Reading a binding surface on ribosomal protein uS5, one mutant at a time

Picture the patch of the target that the binder covers: neighboring strands rich in arginine but broken up by greasy residues, a glycine-containing loop beside them, and the first turns of a helix. It offers positive charge, exposed backbone and a few nonpolar spots, all close together. The target is the bacterial small ribosomal subunit protein uS5, and the binder is a small protein of 63 residues.

Target sequence: MDKNVETREANLIEKVVSIRRNAKVVKGGRRFSFSALVAVGNGMKEVGIGFGKAKEVSLAIAKAVGLAKKQMVEIPTSGNTIPCQIIGKFGASKVLLKPARSGTGIVAGGPIRAIFEAAGVKDVLAKSLCSSNAINNVYAAMEGIKEIKKILERVRLQKGV
Starting binder sequence: PSEPERMYMTVQEYLRRKEFDAADRLIDRVEKLAMTGDPDYIALFQKATRLLEKKEAEYAAEQ

Folding the sequences together gives this model.
């Protein structure tokens, strides 16, 4: 199916998920660079995540946005929520994603909330199970989304219900 | 003055007094505020970071 070109590019939602200052010890003190993690979504169940690093915060964000746009994926939904529970994993991070009833809203920590806000998912429950590392938690959530897609395809092919 | 302006003035005072670790700790607090995406805190975060970097370098050159 061809995507609507004007809505795909003109209506992107950019959420800054994390900004960090990175230090390097050199002669004469510390030198700093910045990194940024950004979620970019179309509000129509597509979202991408990008990580950028630069000497300026604005450039780090711009790099992250560019990468996120190249890596957008569709979040599978049933109504206004995800269709099943999953635990997404990335490195040592684990994130539990659960369906939520209509009207619940997004119940998630800030980093994971940004994913679903950018995508336009209205109702979802998410909980970080292990780490407070925002970057890894966001990637763990994205892995969970990809696993839901695999599960749905497998179930569809095996059963008819 | 706004909270970002007050925080920047506090960073400047720490750096005037050569309290580089105190300035660094305050800038770490600003990092958390900047993560909300607020452009004022993002600007403060970068500006204060660069000021710390500059003042540490000046101090080291004087030693």
């Amino acid at each position: 199916m061809d995507k609507n070109v004007e809505t795909r590019e003109a209506n992107l939602i950019e959420k800054v998920v994390s900004i960090r200052r990175n230090a390097k010890v050199v002669k004469g003190g510390r030198r700093f660079s910045f990194s940024a993690l950004v979620a970019v979504g179309n509000g129509m169940k597509e979202v991408g995540i990008g990580f950028g690093k630069a000497k300026e915060v604005s450039l780090a964000i711009a790099k992250a946005v560019g990468l996120a746009k190249k890596q957008m994926v569709e979040i599978p939904t049933s109504g206004n929520t995800i269709p099943c529970q999953i635990i997404g994993k990335f490195g040592a991070s684990k994130v539990l994603l659960k369906p939520a009833r209509s009207g619940t809203g997004i119940v998630a920590g800030g980093p994971i909330r940004a994913i679903f806000e950018a995508a336009g998912v209205k109702d979802v429950l998410a909980k970080s199970l292990c780490s407070s590392n925002a970057i890894n938690n966001v990637y763990a959530a994205m892995e969970g989304i990809k696993e839901i897609k695999k599960i749905l395809e497998r179930v569809r092919l095996q059963k008819g219900v | 003055p706004s909270e970002p302006e007050r925080m920047y003035m506090t960073v400047q005072e720490y750096l005037r007094r050569k309290e580089f670790d105190a300035a660094d700790r305050l800038i770490d607090r600003v990092e958390k505020l900047a993560m909300t995406g607020d452009p004022d805190y993002i600007a403060l975060f970068q500006k204060a970071t660069r000021l710390l970097e500059k003042k540490e370098a000046e101090y080291a050159a004087e030693q």

On the target, the patch takes in V16 to R21, the G28 and G29 loop, R30 to F34, and the stretch from K55 to I61. The binder meets it with helices 2 and 3. On helix 2, D24 and D28 pair with target arginines, while I27 and M35 make nonpolar contacts. On helix 3, F45, Q46, T49, R50, L52, E53 and E56 line up along the strands and loops.

Both the structures and the binding results here are computed; nothing was measured. Each mutant is compared with the parent sequence, meaning the best design so far, and replaces it only if it is predicted to do better.

1. The first mutant carries two edits on helix 3, F to L at position 45 and Q to T at position 46. F45 lies against target I19, R20, R21 and F34. Q46 touches F34, E56 and V57, and its side chain hydrogen-bonds to the backbone of V57. By the model, this mutant is more likely to bind, so it becomes the parent sequence. L45 now rests on F34 and V57, while T46 keeps the hydrogen bond and its contact with E56. Perhaps the smaller pair fits more neatly, though the two edits cannot be separated.

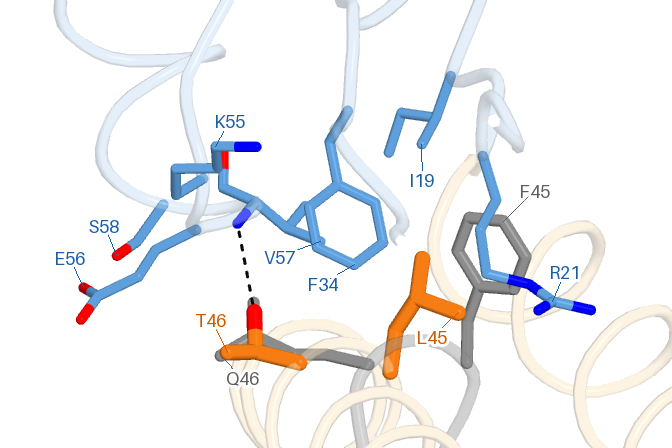
F to L at position 45 and Q to T at position 46, with the old side chains gray, the new ones orange and target residues including I19, R21, F34, E56 and V57 blue. In every panel, a dashed line is a polar contact in that particular model; the text counts only contacts that most of the models share.

2. Next come A to D at position 34 on helix 2 and R to N at position 50 on helix 3. A34 only grazes target I19, whereas the R50 side chain hydrogen-bonds to the backbone of F32 and K55. The predicted effect is strongly negative, and the parent sequence stays. Neither new residue holds a steady contact with the target. Asparagine is shorter than arginine and uncharged, which may be why the link to the backbone is lost, but D34 could share the blame.

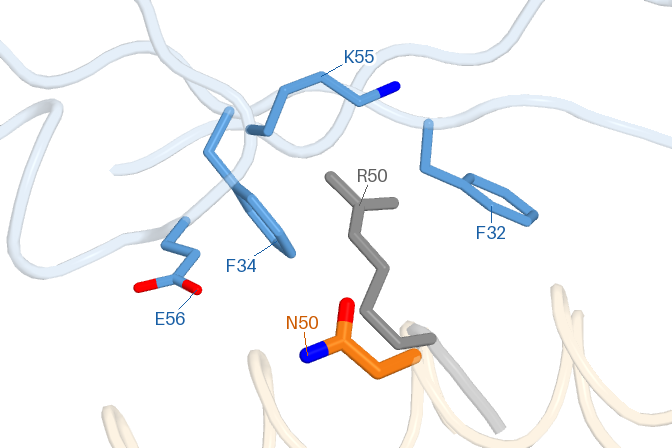
R to N at position 50, shown with target residues F32, F34, K55 and E56.

3. Position 50 changes again, this time R to I, together with F to Q at position 20 on helix 2. F20 makes slight contact with target R30, and R50 still bonds to the backbone of F32 and K55. This pair is expected to hurt binding badly, so the parent sequence is kept. Q20 does settle against R30, but I50 reaches nothing, and nearby D24 loses its backbone hydrogen bond to R21. An isoleucine side chain cannot hydrogen-bond, a likely part of the problem.

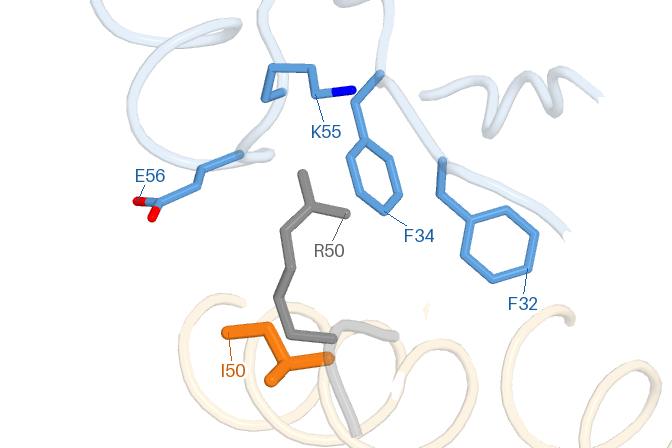
R to I at position 50, shown with target residues F32, F34, K55 and E56.

4. Two helix 3 edits follow: L to E at position 45 and E to D at position 56. L45 sits on target F34 and V57. The binder's E56 forms a salt bridge with R30, hydrogen-bonds to that residue's backbone through its side chain, and touches G29. The mutant is much less likely to bind, by the model, and is set aside. No reliable arrangement emerges, so there are no new contacts to read. A charged side chain in L45's nonpolar setting is a plausible cause, though the shorter acid at 56 may matter too.

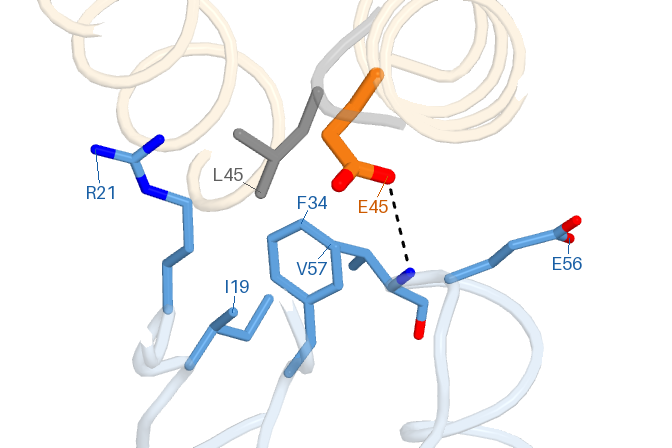
L to E at position 45, shown with target residues I19, R21, F34, E56 and V57.

5. Here the edits are A to M at position 34 and E to M at position 56. A34 has only its faint touch on target I19; the binder's E56 has the salt bridge and hydrogen bond to R30. Together they are predicted to be very harmful, and the parent sequence stands. M34 gains a real contact with I19, and M56 still lies against G29 and R30. What M56 cannot supply is negative charge to answer R30, which probably costs more than the added contact returns.

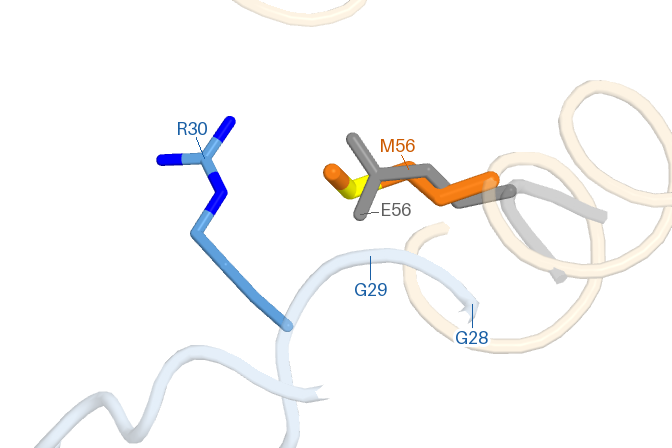
E to M at position 56, shown with target residues G28, G29 and R30.

6. Now helix 2 takes both edits, I to Q at position 27 and M to Y at position 35. I27 rests on target R21, and M35 on I19. The model expects a large loss of binding, so neither edit is carried forward. Q27 stays against R21, but Y35 shifts to S18 and leaves I19. Tyrosine is bulkier and more polar than methionine, so it may suit this spot less well; the share due to Q27 is unknown.

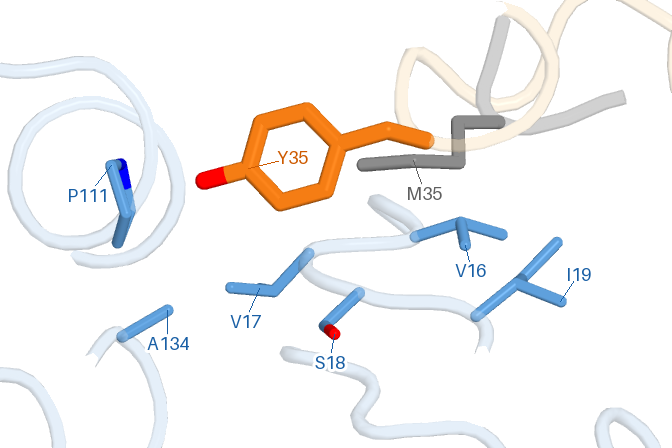
M to Y at position 35, shown with target residues including V16, V17, S18 and I19.

7. This mutant combines A to E at position 34 with L to V at position 45. A34 lightly meets target I19, and L45 covers F34 and V57. Binding is predicted to be far weaker, and the parent sequence remains. E34 still just brushes I19, while V45 has no more than a passing touch on R21. Valine is smaller than leucine, which could explain the lost contact with F34 and V57, although the new charge at 34 arrives at the same time.

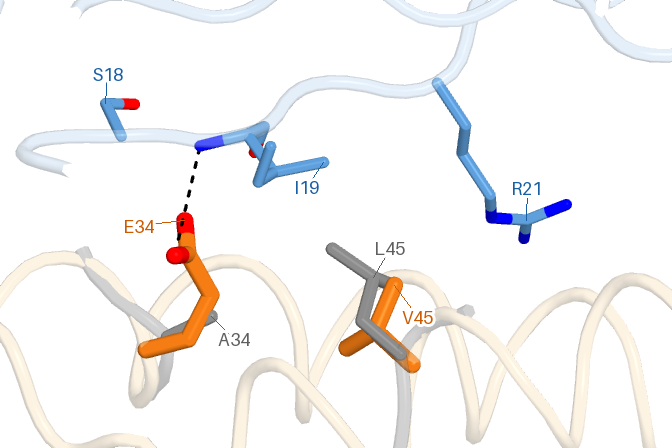
L to V at position 45 and A to E at position 34, with the old binder laid onto the new pose and target residues S18, I19 and R21 drawn.

8. A single edit comes next, T to Y at position 49 in the middle of helix 3. T49 nestles against target R21, F32 and F34. The predicted effect is negative, and large; the parent sequence is unchanged. The model finds no dependable placement for this mutant, so its contacts cannot be described. With only one edit, the result belongs to Y49, and the likeliest trouble is size: a big ring where a small side chain had been.

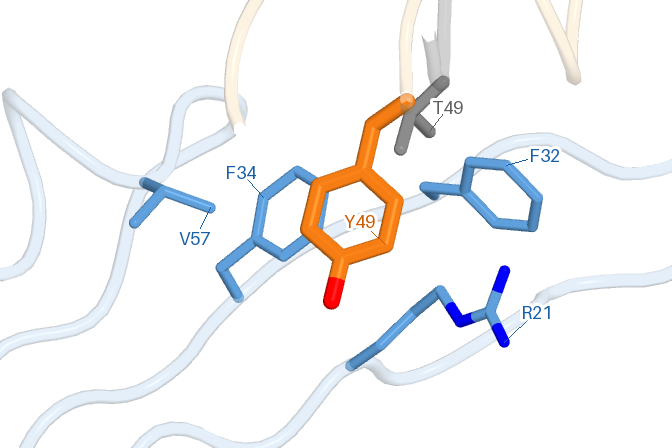
T to Y at position 49, shown with target residues R21, F32, F34 and V57.

9. Position 34 is now edited alone, A to K. As before, A34 barely meets target I19. The mutant is less likely to bind, by the model, though the drop is not among the largest, and the parent sequence stays. K34 finds no lasting partner on the target. Around it, M35 loses I19 and L45 loses V57, while I42 trades I61 for I19. A long, charged side chain may simply be a poor neighbor for these nonpolar contacts.

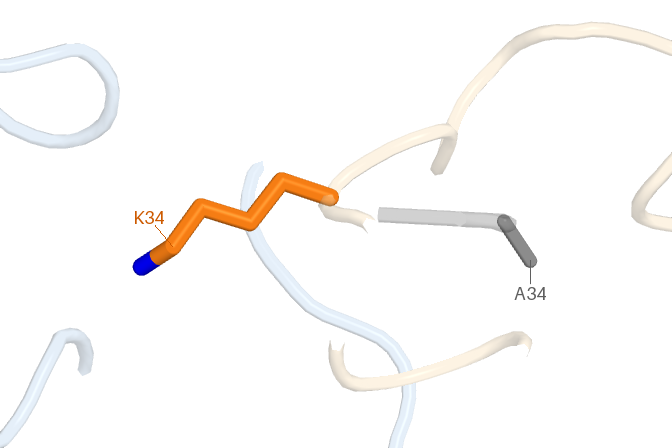
A to K at position 34, with the old binder laid onto the new pose; no target residue is close enough to be drawn.

10. The pair here is M to Y at position 35 and E to R at position 53. M35 covers target I19. E53, on helix 3, lies along R31 and F32, and its side chain hydrogen-bonds to the backbone of F32. These edits are expected to hurt a great deal, so the parent sequence holds. Y35 makes only glancing contact with V16, V17 and S18. R53 still touches R31 and F32, but now sets positive charge beside positive charge, a probable source of repulsion.

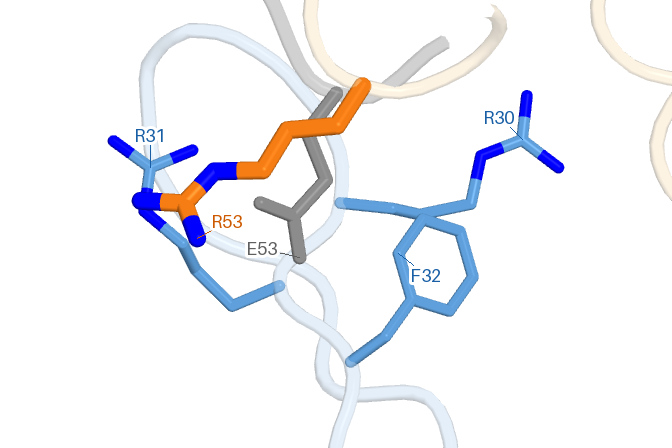
E to R at position 53, shown with target residues R30, R31 and F32.

11. Lysine goes in twice on helix 3: E to K at position 53 and A to K at position 60. E53 has the contacts just described, and A60 sits on target G28. By the model, binding becomes much less likely, and the parent sequence is retained. K53 keeps F32 but not R31 or the hydrogen bond, while K60 spreads over G28 and G29. Adding positive charge to an arginine-rich surface is a reasonable explanation, but the pair does not say which lysine matters more.

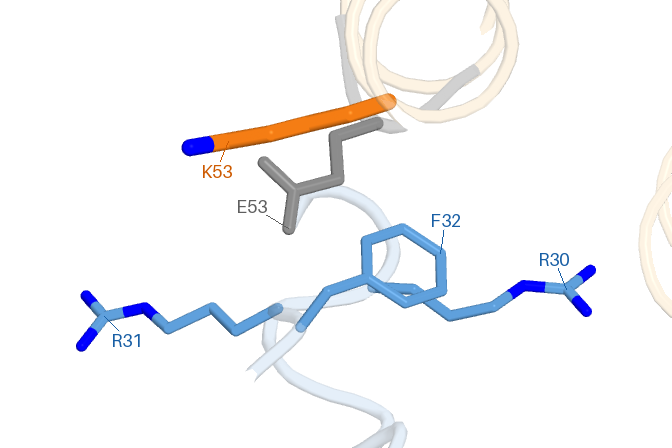
E to K at position 53, shown with target residues R30, R31 and F32.

12. One edit on helix 2: E to R at position 31. E31 touches target I19 and R20, and its side chain hydrogen-bonds to the backbone of R21. The edit is predicted to be helpful, and this mutant becomes the new parent sequence. The binder's R31 rests on I19 and hydrogen-bonds to its backbone, and L45 gains R21. Yet D21 and D28 lose salt bridges with target arginines, so the contacts alone do not explain the gain.

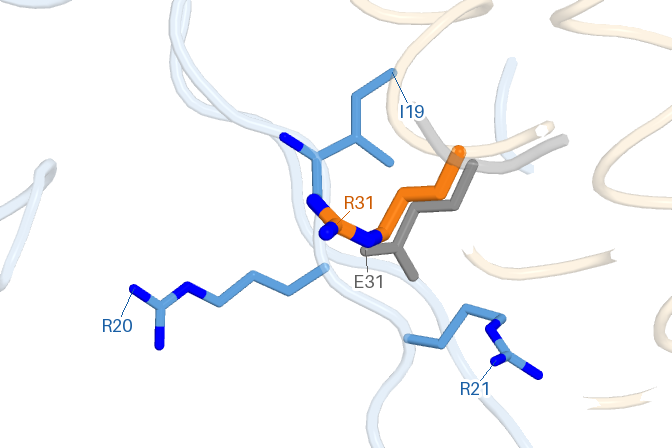
E to R at position 31, shown with target residues I19, R20 and R21.

13. D to E at position 24 is a gentle change on helix 2. D24 forms salt bridges with target R21 and R30, and its own backbone hydrogen-bonds to R21. This edit is predicted to be harmless, neither clearly better nor worse, so the parent sequence is not replaced. E24 keeps both salt bridges, though the backbone hydrogen bond is gone. Both residues carry the same negative charge, which probably accounts for the even result.

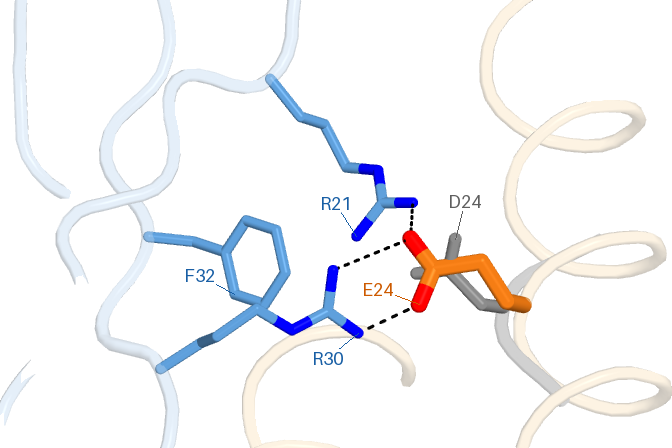
D to E at position 24, shown with target residues R21, R30 and F32.

14. Two helix 3 positions return, with T to R at position 49 and E to T at position 53. T49 now lies against target F32 and F34; E53 has R31, F32 and the hydrogen bond to the F32 backbone. The model judges this mutant far less likely to bind, and the parent sequence stays. It yields no trustworthy arrangement. Arginine is much larger than the threonine it replaces, a possible cause, but E53's charge disappears in the same step.

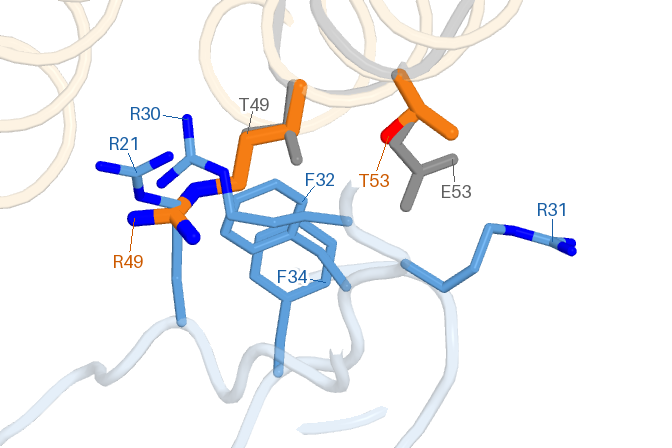
E to T at position 53 and T to R at position 49, with the mutant laid onto the earlier design's pose and target residues R21, R30, R31, F32 and F34 drawn.

15. E to Q at position 53 tests that site alone. E53 again touches target R31 and F32 and bonds to the F32 backbone. The edit is expected to hurt, though less severely than many, and is not kept. Q53 preserves every one of those contacts, and some salt bridges even appear elsewhere, while I27 and I42 lose nonpolar contacts. What Q53 itself lacks is negative charge near R31, the likeliest reason for the decline.

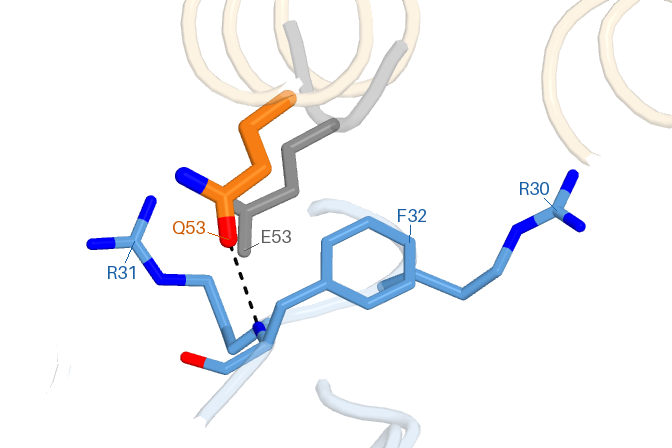
E to Q at position 53, shown with target residues R30, R31 and F32.

16. At position 46 the edit is T to L. T46 touches the target's E56, and its side chain hydrogen-bonds to the backbone of V57. The predicted effect is strongly negative, and the parent sequence remains. The modelled binder now lies elsewhere on the target, with L46 only skimming T77, S78, L152 and V161. Leucine's side chain cannot hydrogen-bond, so the anchor at V57 has no replacement; that may be why the original placement is lost.

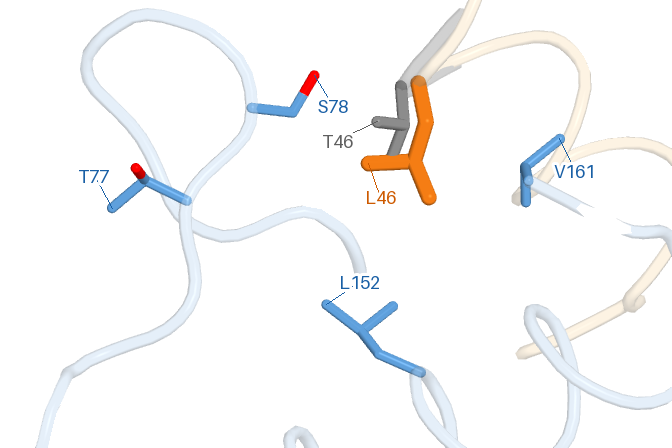
T to L at position 46, with the old binder laid onto the new pose and target residues T77, S78, L152 and V161 drawn.

17. This mutant has M to V at position 35 and G to W at position 37, in the loop after helix 2. M35 contacts target S18 and I19; G37 hardly meets V16. Binding is predicted to fall sharply, so both edits are dropped. V35 keeps S18 and I19, and W37 spreads across E14, K15, V16 and I61. More contact thus comes with a worse prediction, and the contacts do not show why. The bulk of tryptophan may be a burden here.

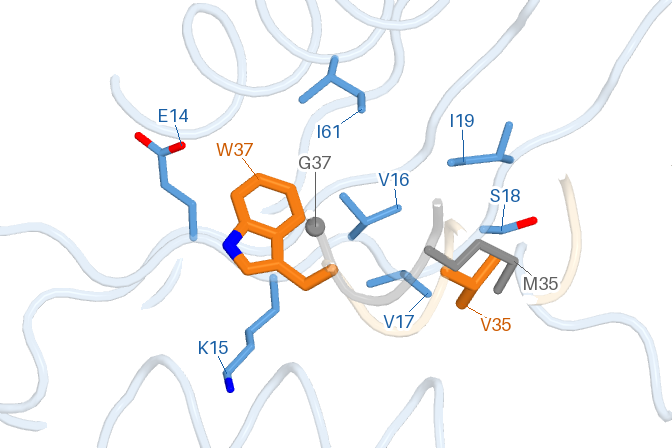
M to V at position 35 and G to W at position 37, shown with target residues including E14, K15, V16, S18, I19 and I61.

18. L to K at position 52 is a lone edit on helix 3. L52 sits on target F32. The mutant is much less likely to bind, by the model, and the parent sequence carries on. No convincing pose comes back. The simplest reading is that a charged side chain is a poor substitute for a nonpolar one against F32.

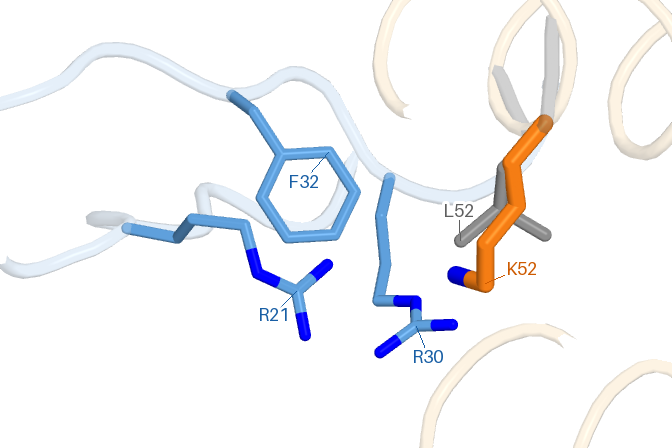
L to K at position 52, with the mutant laid onto the earlier design's pose and target residues R21, R30 and F32 drawn.

19. M to V at position 35 appears again, now with T to S at position 36, at the end of helix 2. M35 covers target S18 and I19, while T36 has no steady contact. The predicted effect is close to nil, and the parent sequence is kept. V35 holds S18 and I19 and adds V16; S36 still touches nothing. Valine is nonpolar like methionine, which fits the small change.

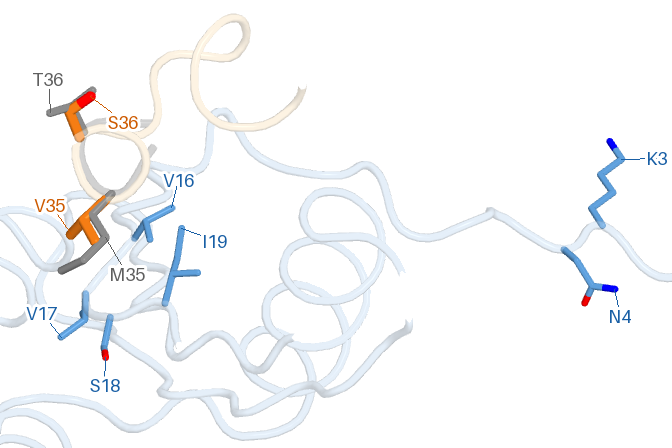
M to V at position 35 and T to S at position 36, shown with target residues including V16, V17, S18 and I19.

The best design is therefore the parent sequence from mutant 12, which carries L45, T46 and R31. It is predicted to bind far better than the starting design.

Final binder sequence: PSEPERMYMTVQEYLRRKEFDAADRLIDRVRKLAMTGDPDYIALLTKATRLLEKKEAEYAAEQ

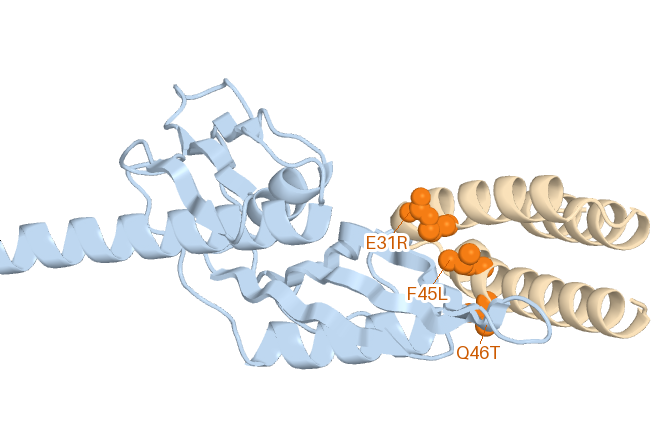
The whole final complex, with the target pale blue, the binder pale orange and the side chains that differ from the start shown as orange spheres.

What does this target want from a binder? The predictions favor a helix 3 that matches the surface residue by residue. Position 45 wants a nonpolar side chain, with leucine the best seen; valine and glutamate both do badly, though each came with another edit. Position 46 wants a side chain that can hydrogen-bond to the V57 backbone, as Q and T do and L cannot. Position 49 wants to stay small: tyrosine fails alone, and arginine fails in a pair. Position 52 favors leucine over lysine.

Charge matters just as much. Acids at 53 and 56 suit the target's R30 and R31. At 53, even glutamine alone is predicted to be worse, and the pairs with R, K or T there fare worse still. At 56, D and M both fail, but only in pairs. R50 appears valuable for its bonds to the F32 and K55 backbone, again with the caution that N and I were tried only alongside other edits.

On helix 2, position 24 accepts either acid. Position 31 favors arginine over glutamate, a warning that "negative opposite positive" is not a complete rule. Position 35 tolerates M or V, while both mutants with tyrosine do poorly. Position 34 is best left as alanine: lysine alone hurts, and the pairs with D, E or M do worse.

The predictions therefore advise against bulk at 49, charge at 45 or 52, and loss of the acid at 53. They also counsel against judging by contact alone, since the tryptophan mutant gains contacts and is still expected to bind far less well.